# Design review: a minibinder for a Rhodobacterales carrier domain-containing protein

The target was a carrier domain-containing protein from Rhodobacterales.

Target sequence: MKSVRSVVIDALDSTIGIRSNPVFFDALTEGRDIELVALEVDSLTRFETLMQIEEALDIEIDDDEMMAQETLDGLIRYVEALAGRTAEVDA

Starting binder sequence: NNEEEEEEKIARIKRLIELYQKYSKNSPPRSKRKVKRFIIKELKGFLDDEEVEEVMKIIEELAQ

In silico complex, binder last:
């Protein structure tokens, strides 16, 4: 089972190649945070990333709430909260 | 300039078509509706209401 962090980073890699950019790759490897504005994604790329995360985790993400996240760690924590709520309710 | 703006609009529409086609085949109806709402919102950013309706019809036809 993939972690939320892996799912989010995989989706960003799929849509913008985040692992292929040396600056972002170094940040990811060192566990440093990344400001989402630095990724320079447009609204369509952001929405596609959102849909990939939703499919991988079987959760629903509000586009406006995803857009409100300022950093990668913030986004990951937001998605973790969504997935944890779904997992806790699932019986 | 106008040519670059029109090329950007056409490229944007092509990306929206590809997005809709991806989610029209094997995705839950909820995901397809969400993608459609997003596409309409994006089209309204640069098309009037009549143009949005026409483009959305084309997008749906292409996804079949």
């Amino acid at each position: 089972m993939k972690s939320v962090r892996s799912v989010v980073i995989d989706a960003l890699d799929s849509t913008i190649g985040i692992r292929s950019n040396p600056v972002f790759f170094d940040a990811l490897t060192e566990g440093r945070d990344i400001e989402l504005v630095a990724l320079e994604v447009d609204s369509l790329t952001r929405f596609e990333t959102l849909m990939q995360i939703e499919e991988a985790l079987d959760i629903e993400i509000d586009d406006d709430e995803m857009m409100a996240q300022e950093t990668l760690d913030g986004l990951i924590r937001y998605v973790e909260a969504l997935a944890g709520r779904t997992a806790e309710v699932d019986a | 300039n106008n040519e670059e703006e029109e090329e950007e609009k056409i490229a944007r529409i092509k990306r929206l078509i590809e997005l809709y086609q991806k989610y029209s085949k094997n995705s839950p109806p909820r995901s397809k509706r969400k993608v459609k709402r997003f596409i309409i919102k994006e089209l309204k950013g640069f098309l009037d209401d009549e143009e949005v309706e026409e483009v959305m019809k084309i997008i749906e036809e292409l996804a079949q």

All structures were computer models, and every binding outcome was predicted from them rather than measured.

## The surface around target Phe47, Met51 and Glu54

Round 1 changed binder Lys34 to Tyr. The lysine lay against the target's Phe47 and Met51, formed a salt bridge with Glu54 and hydrogen-bonded to the Ile61 backbone. Predicted binding was far weaker, and the starting design remained the parent. The variant could not be placed reliably on the target. A rigid, neutral ring probably could not replace a flexible chain that covered nonpolar surface while delivering a positive charge.

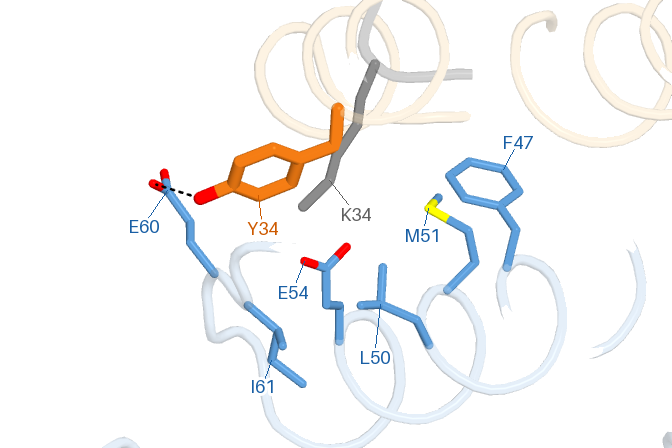
Binder Lys34 to Tyr near target Phe47, Met51, Glu54 and Ile61, with the old side chain gray, the new one orange and target residues blue. Throughout, dashed lines are the polar contacts of just the one model drawn; the text goes by what most predictions agree on, which may be fewer bonds.

Round 2 combined binder Tyr23 to Phe, Asn26 to Ser and Val35 to Thr. Tyr23 had touched the target's Met51 and Glu55, Val35 had touched Phe47 and Met51, and Asn26 had no lasting contact. The combination was expected to enhance affinity and became the parent. Phe23 kept the tyrosine's partners and added target Glu48, Thr35 retained only Phe47, and Ser26 stayed off the target. Losing the hydroxyl may have let the ring settle better, but no change could be credited individually.

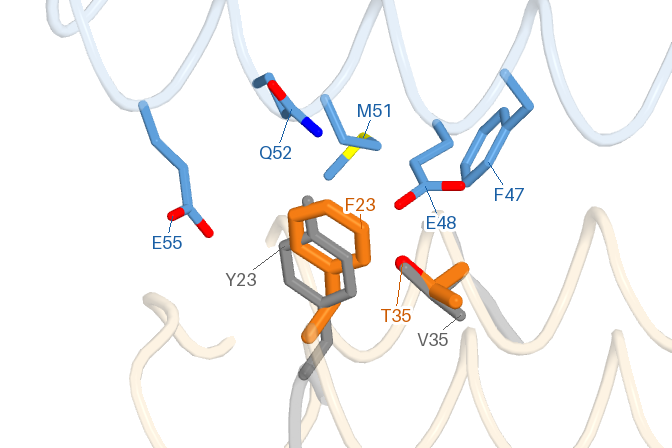
Binder Tyr23 to Phe and Val35 to Thr, beside target Phe47, Glu48, Met51 and Glu55.

Round 3 made binder Pro28 to Gly and Phe38 to Leu. The loop proline had no regular partner, while Phe38, on helix 2, rested on the target's Ser43, Leu44 and Phe47. Predicted affinity fell sharply, so the parent was kept. No dependable binding arrangement emerged. Leucine may have covered this patch less well than a broad ring, and glycine may also have loosened the loop.

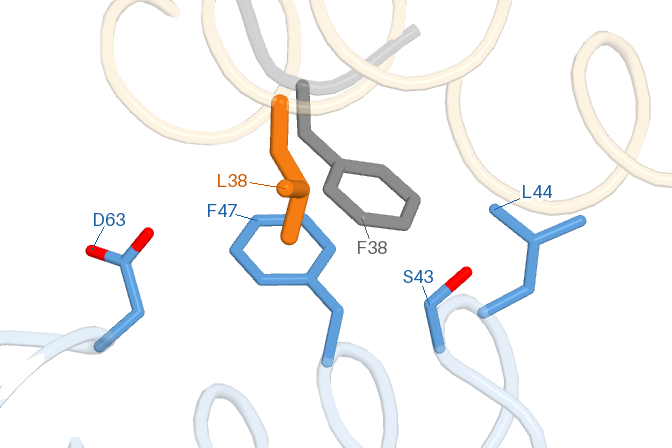
Binder Phe38 to Leu, near target Ser43, Leu44 and Phe47.

Round 4 changed binder Lys34 to Asp. In this parent, the lysine had salt bridges to the target's Glu54 and Asp63, alongside its contacts with Phe47, Met51 and the Ile61 backbone. The change was expected to reduce affinity greatly and was dropped. Aspartate put a negative charge close to target Glu54 and Glu60. Together with the tyrosine result, this suggested a need for a long, positive side chain.

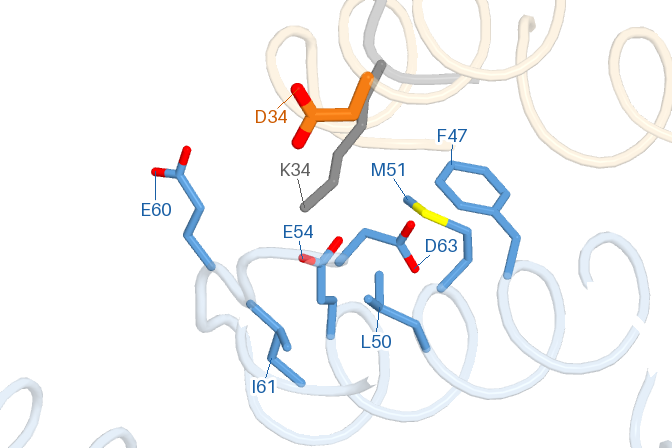
Binder Lys34 to Asp, near target Glu54, Glu60, Ile61 and Asp63.

Round 5 brought together binder Phe23 to Lys, Ser27 to Lys and Arg30 to His. Phe23 had lain across the target's Glu48, Met51 and Glu55, Ser27 had hydrogen-bonded to Glu55, and Arg30 had only grazed Glu60. Binding was predicted to be much weaker, and the parent stood. Lys23 touched only Met51, Lys27 found no stable partner, and His30 still grazed Glu60. Elsewhere, binder Arg15 lost its hydrogen bond to target Thr45, and binder Leu19 lost touch with target Glu48. Added positive charge apparently could not make up for the lost fit, even on an acidic surface.

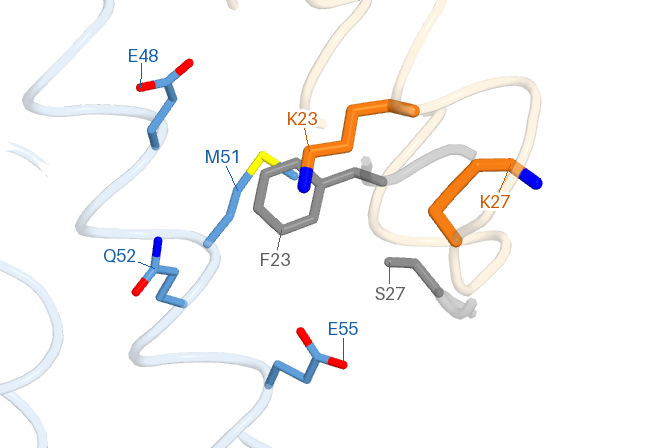
Binder Phe23 to Lys and Ser27 to Lys, beside target Glu48, Met51, Gln52 and Glu55.

Round 6 paired binder Phe38 to Ala with Glu42 to Val. Phe38 had covered the target's Ser43, Leu44 and Phe47, and Glu42 had hydrogen-bonded to Ser43. A large loss of predicted affinity followed, and the pair was discarded. The model gave no trustworthy placement for the binder. Alanine probably left the hydrophobic patch uncovered, and valine's side chain could not hydrogen-bond, so either could have contributed.

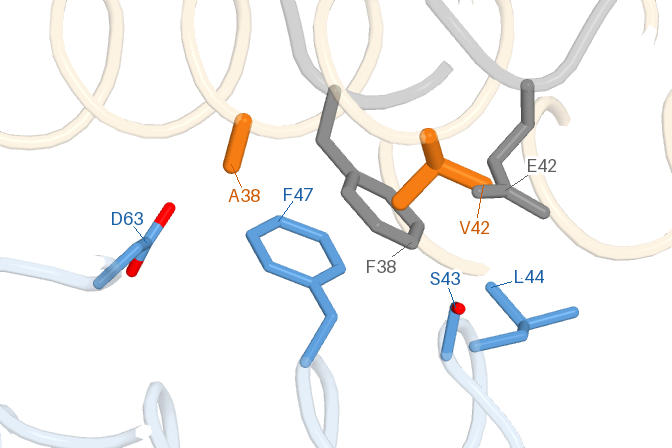
Binder Phe38 to Ala and Glu42 to Val, near target Ser43, Leu44 and Phe47.

Round 7 changed binder Ser31 to Ile, on helix 2, where the serine had only brushed the target's Met51. Predicted binding was stronger, and this design became the parent. Ile31 fitted against target Met51, Glu54 and Glu55, probably filling spare room beside the methionine and the glutamates' carbon chains. Neighboring contacts shifted too. Binder Lys22 settled against target Glu48 and hydrogen-bonded to Gln52, binder Phe23 traded Glu55 for Gln52, and binder Lys34 left Phe47.

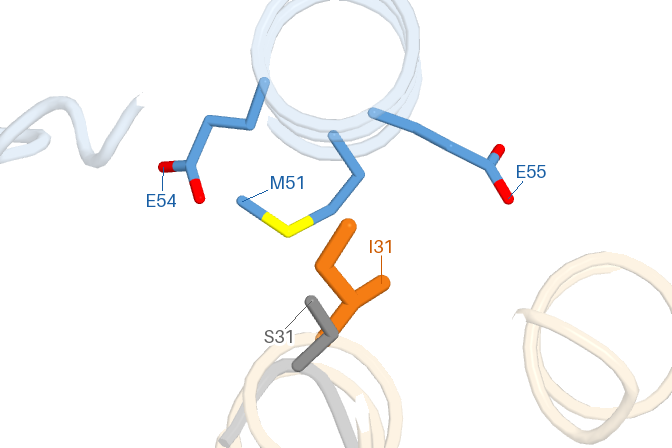
Binder Ser31 to Ile, beside target Met51, Glu54 and Glu55.

Round 8 made binder Arg30 to Glu and Phe38 to Thr. Arg30 by then had a salt bridge to the target's Glu54, a hydrogen bond to the Ile59 backbone and contact with Glu60. Phe38 still covered Ser43, Leu44 and Phe47. The pair was expected to reduce affinity severely and was not kept. Glu30 sat against the like-charged Glu60, and Thr38 reached only Phe47. Binder Arg12 also lost its salt bridge to target Asp42, and binder Lys22 lost its contact with Glu48 and its bond to Gln52. Repulsion and reduced hydrophobic cover were both plausible causes.

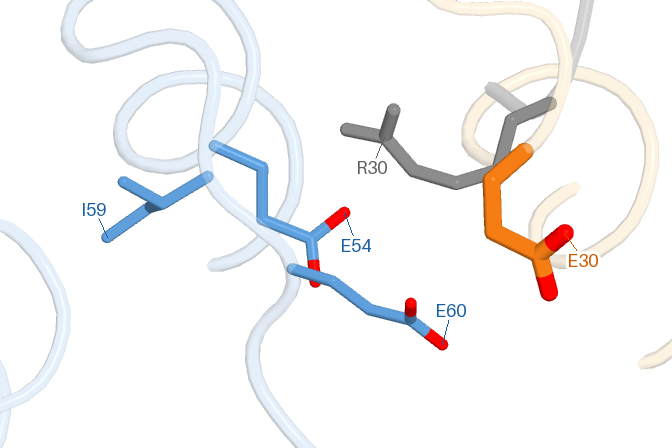
Binder Arg30 to Glu, beside target Glu54, Ile59 and Glu60.

## The helices behind the contact face

Round 9 combined binder Ile10 to Ala, Lys14 to Pro and Ile39 to Val, none of which had consistently touched the target. Predicted binding weakened, leaving the parent in place. The replacements made no steady contacts either, and the salt bridge from binder Arg12 to target Asp42 disappeared. Proline lacks the backbone hydrogen-bond donor that a helix uses, so it may have distorted helix 1, although its effect was not isolated.

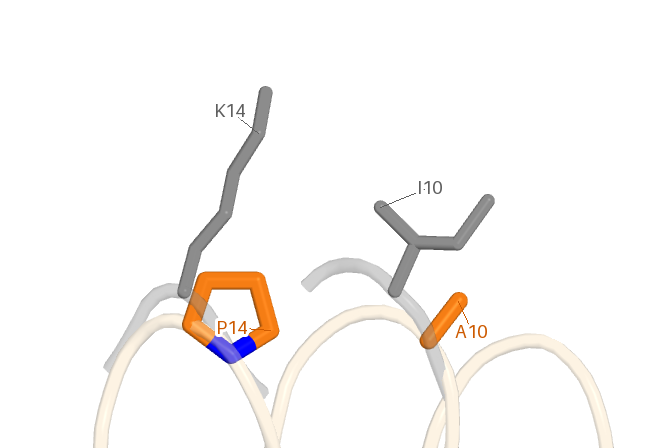
Binder Ile10 to Ala and Lys14 to Pro, with no target residue close enough to show.

Round 10 changed binder Ile40 to Leu, at a helix 2 position with no regular target contact. The change was expected to reduce affinity and was set aside. Leu40 also stayed off the target, yet binder Arg12 lost its salt bridge to target Asp42 and binder Lys22 its hydrogen bond to target Gln52. Direct contacts did not explain this, though the different branching may have shifted the binder's helices.

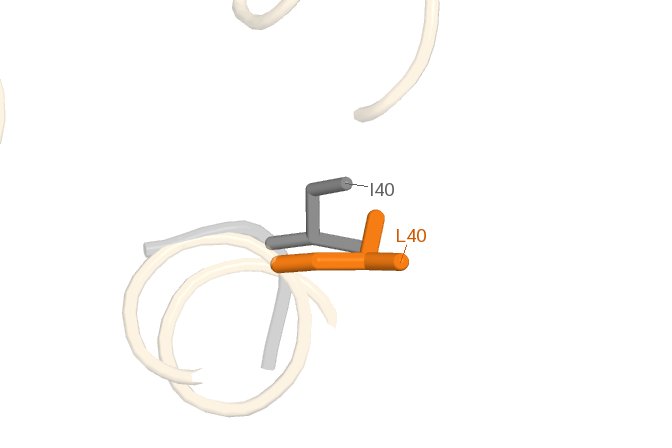
Binder Ile40 to Leu, with no target residue nearby.

## The end near target Asp42, and outlying binder positions

Round 11 paired binder Arg12 to Met with Ile39 to Val. Arg12 had formed a salt bridge with the target's Asp42, while Ile39 had no lasting contact. Predicted binding was about the same, and the parent was retained. Met12 just brushed target Leu44, and Val39 stayed clear. Binder Lys34 lost its bond to the target's Ile61 backbone, and binder Phe38 lost touch with Ser43. The Arg12 salt bridge appeared dispensable, perhaps because binder Arg15 also paired with Asp42.

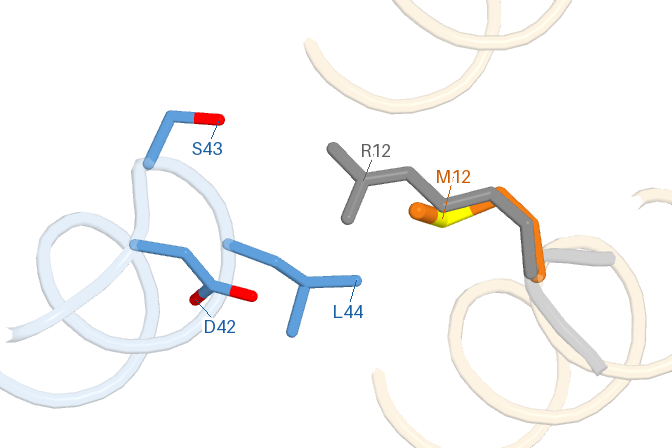
Binder Arg12 to Met, near target Asp42, Ser43 and Leu44.

Round 12 made binder Arg15 to Glu and Leu16 to Ala. Both helix 1 residues had leaned on the target's Leu44, and Arg15 had also formed a salt bridge with Asp42 and a hydrogen bond with Thr45. Predicted affinity dropped steeply, and neither change went forward. Glu15 kept only Leu44, and Ala16 no longer held any contact. The links from binder Arg12 to target Asp42 and from binder Lys22 to target Gln52 vanished as well. Losing polar anchoring and hydrophobic cover together probably loosened this end.

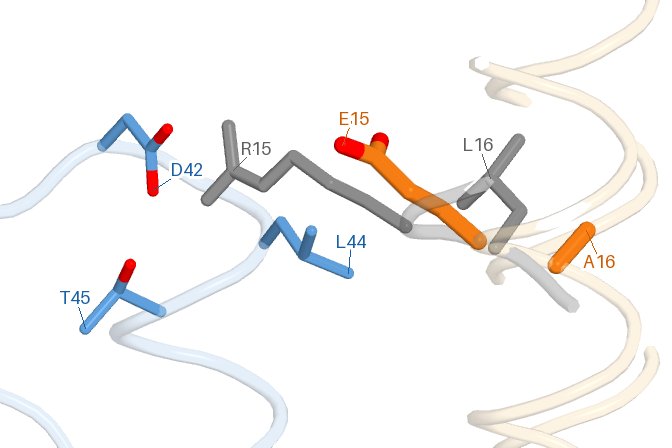
Binder Arg15 to Glu and Leu16 to Ala, beside target Asp42, Leu44 and Thr45.

Round 13 combined binder Glu8 to Met, Pro28 to Ser and Lys41 to Glu. Of these, only Pro28 had met the target, lightly, at Glu55. Affinity was expected to stay much as it was, so the parent remained. None of the new residues held a contact, and binder Lys34 lost its bond to the target's Ile61 backbone. The proline thus seemed replaceable, which made the loss of Phe38 the likelier problem in round 3, although glycine could behave differently from serine.

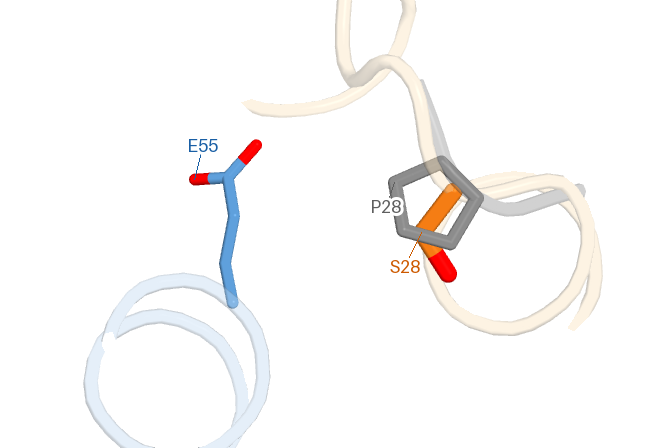
Binder Pro28 to Ser, near target Glu55.

Round 14 changed binder Glu61 to Ala, on helix 3, where it had no steady target partner. Predicted binding was essentially unchanged, and the change was not adopted. Alanine had no partner either and generally suits helices, which probably explained the tolerance.

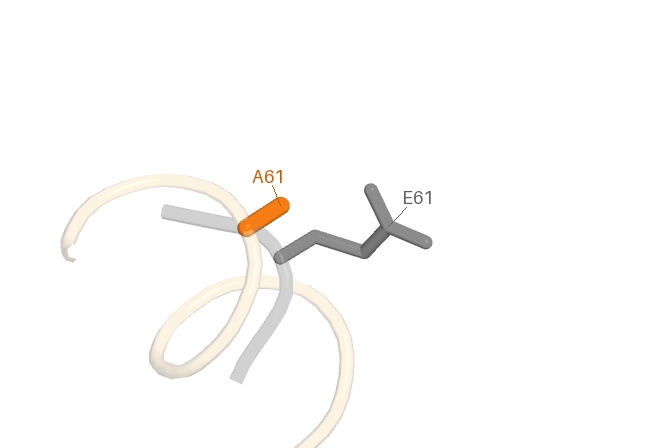
Binder Glu61 to Ala, with no target residue close enough to show.

Round 15 paired binder Arg15 to Leu with Thr35 to Val. Arg15 had engaged the target's Asp42, Leu44 and Thr45, and Thr35 had touched Phe47. Predicted binding was weaker, and the parent was kept. Leu15 retained only Leu44, while Val35 added Met51. Binder Arg30 gained a salt bridge to target Asp58, but binder Lys22 lost its bond to Gln52 and binder Phe38 its contact with Ser43. As in round 12, touching Leu44 seemed no substitute for arginine's polar bonds, though position 15 was never changed alone.

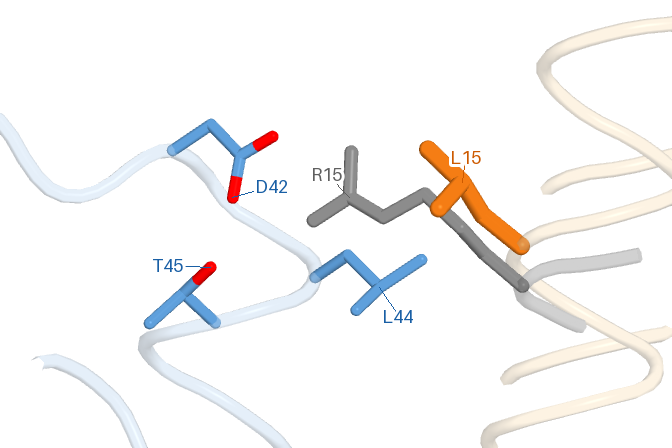
Binder Arg15 to Leu, beside target Asp42, Leu44 and Thr45.

Round 16 combined binder Glu7 to Leu and Arg12 to Met. Glu7 had no regular contact, and Arg12 had its salt bridge to the target's Asp42. The pair was expected to enhance affinity and became the parent. Leu7 stayed off the target, Met12 grazed target Leu44, and binder Lys34 lost its bond to the target's Ile61 backbone. These contacts did not explain the gain. Round 11 had included Met12 without benefit, hinting at an indirect role for Leu7, but that change was never isolated.

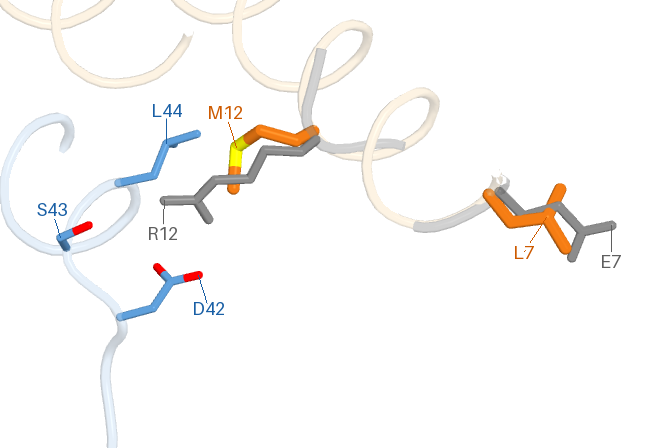
Binder Arg12 to Met and Glu7 to Leu, shown with target Asp42, Ser43 and Leu44.

Round 17 changed binder Glu3 to Pro, at a position without lasting target contact. Predicted affinity held roughly level, and the parent stayed. Pro3 made no steady contact either. It sat near the start of helix 1, where proline is usually easier to accommodate than in mid-helix.

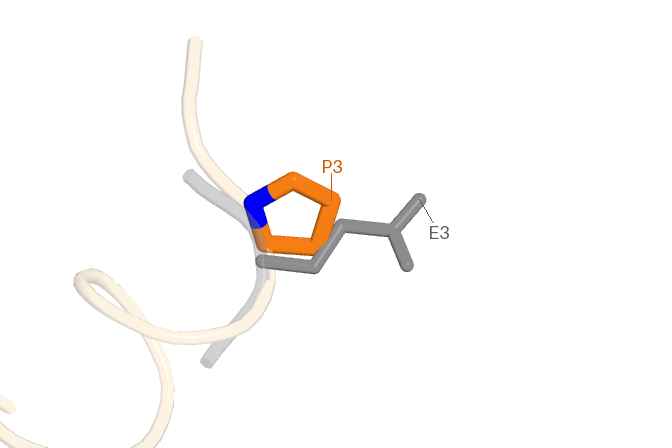
Binder Glu3 to Pro, with no target residue nearby.

## The resulting complex

The round 16 design was the best overall, with a confidently modeled interface and far stronger predicted binding than the start. It carried Glu7 to Leu, Arg12 to Met, Tyr23 to Phe, Asn26 to Ser, Ser31 to Ile and Val35 to Thr.

Final binder sequence: NNEEEELEKIAMIKRLIELYQKFSKSSPPRIKRKTKRFIIKELKGFLDDEEVEEVMKIIEELAQ

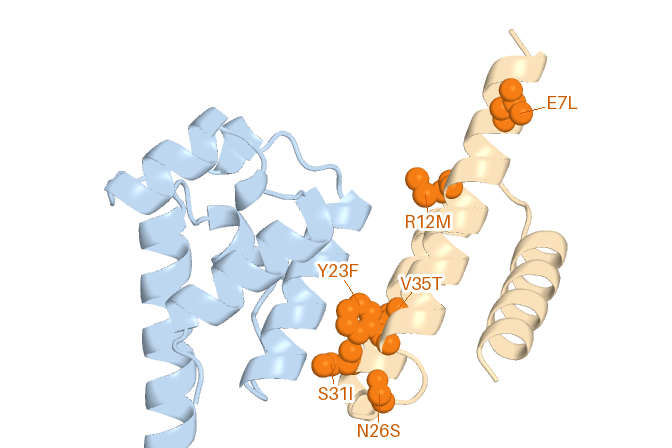
The whole final complex, with the target pale blue, the binder pale orange and side chains that differ from the start as orange spheres.

## What the target wants from a binder

The predictions favored hydrophobic cover along the target's Leu44, Phe47 and Met51. Binder Leu16, Leu19, Phe23, Ile31 and Phe38 supplied most of it, with Thr35 beside target Phe47. A branched nonpolar side chain at binder position 31 was the only gain traced to a single change. A large aromatic ring appeared preferable at 38, although every replacement there came with another change.

Around that strip, the predictions favored long, positive side chains aimed at specific partners. Binder Arg15 met target Asp42 and Thr45, Lys22 met Glu48 and Gln52, Arg30 met Glu54 and the Ile59 backbone, and Lys34 met Glu54 and Glu60. A small polar residue, binder Ser27, hydrogen-bonded to target Glu55. Binder position 12 did not appear to need its charge.

The predictions argued against acidic residues at binder positions 15, 30 and 34, leucine at 15, tyrosine at 34 and smaller side chains at 16 and 38. They also disfavored lysines at 23 and 27, proline in the middle of helix 1 and leucine at 40. Of these warnings, only those at 34 and 40 rested on changes tested alone.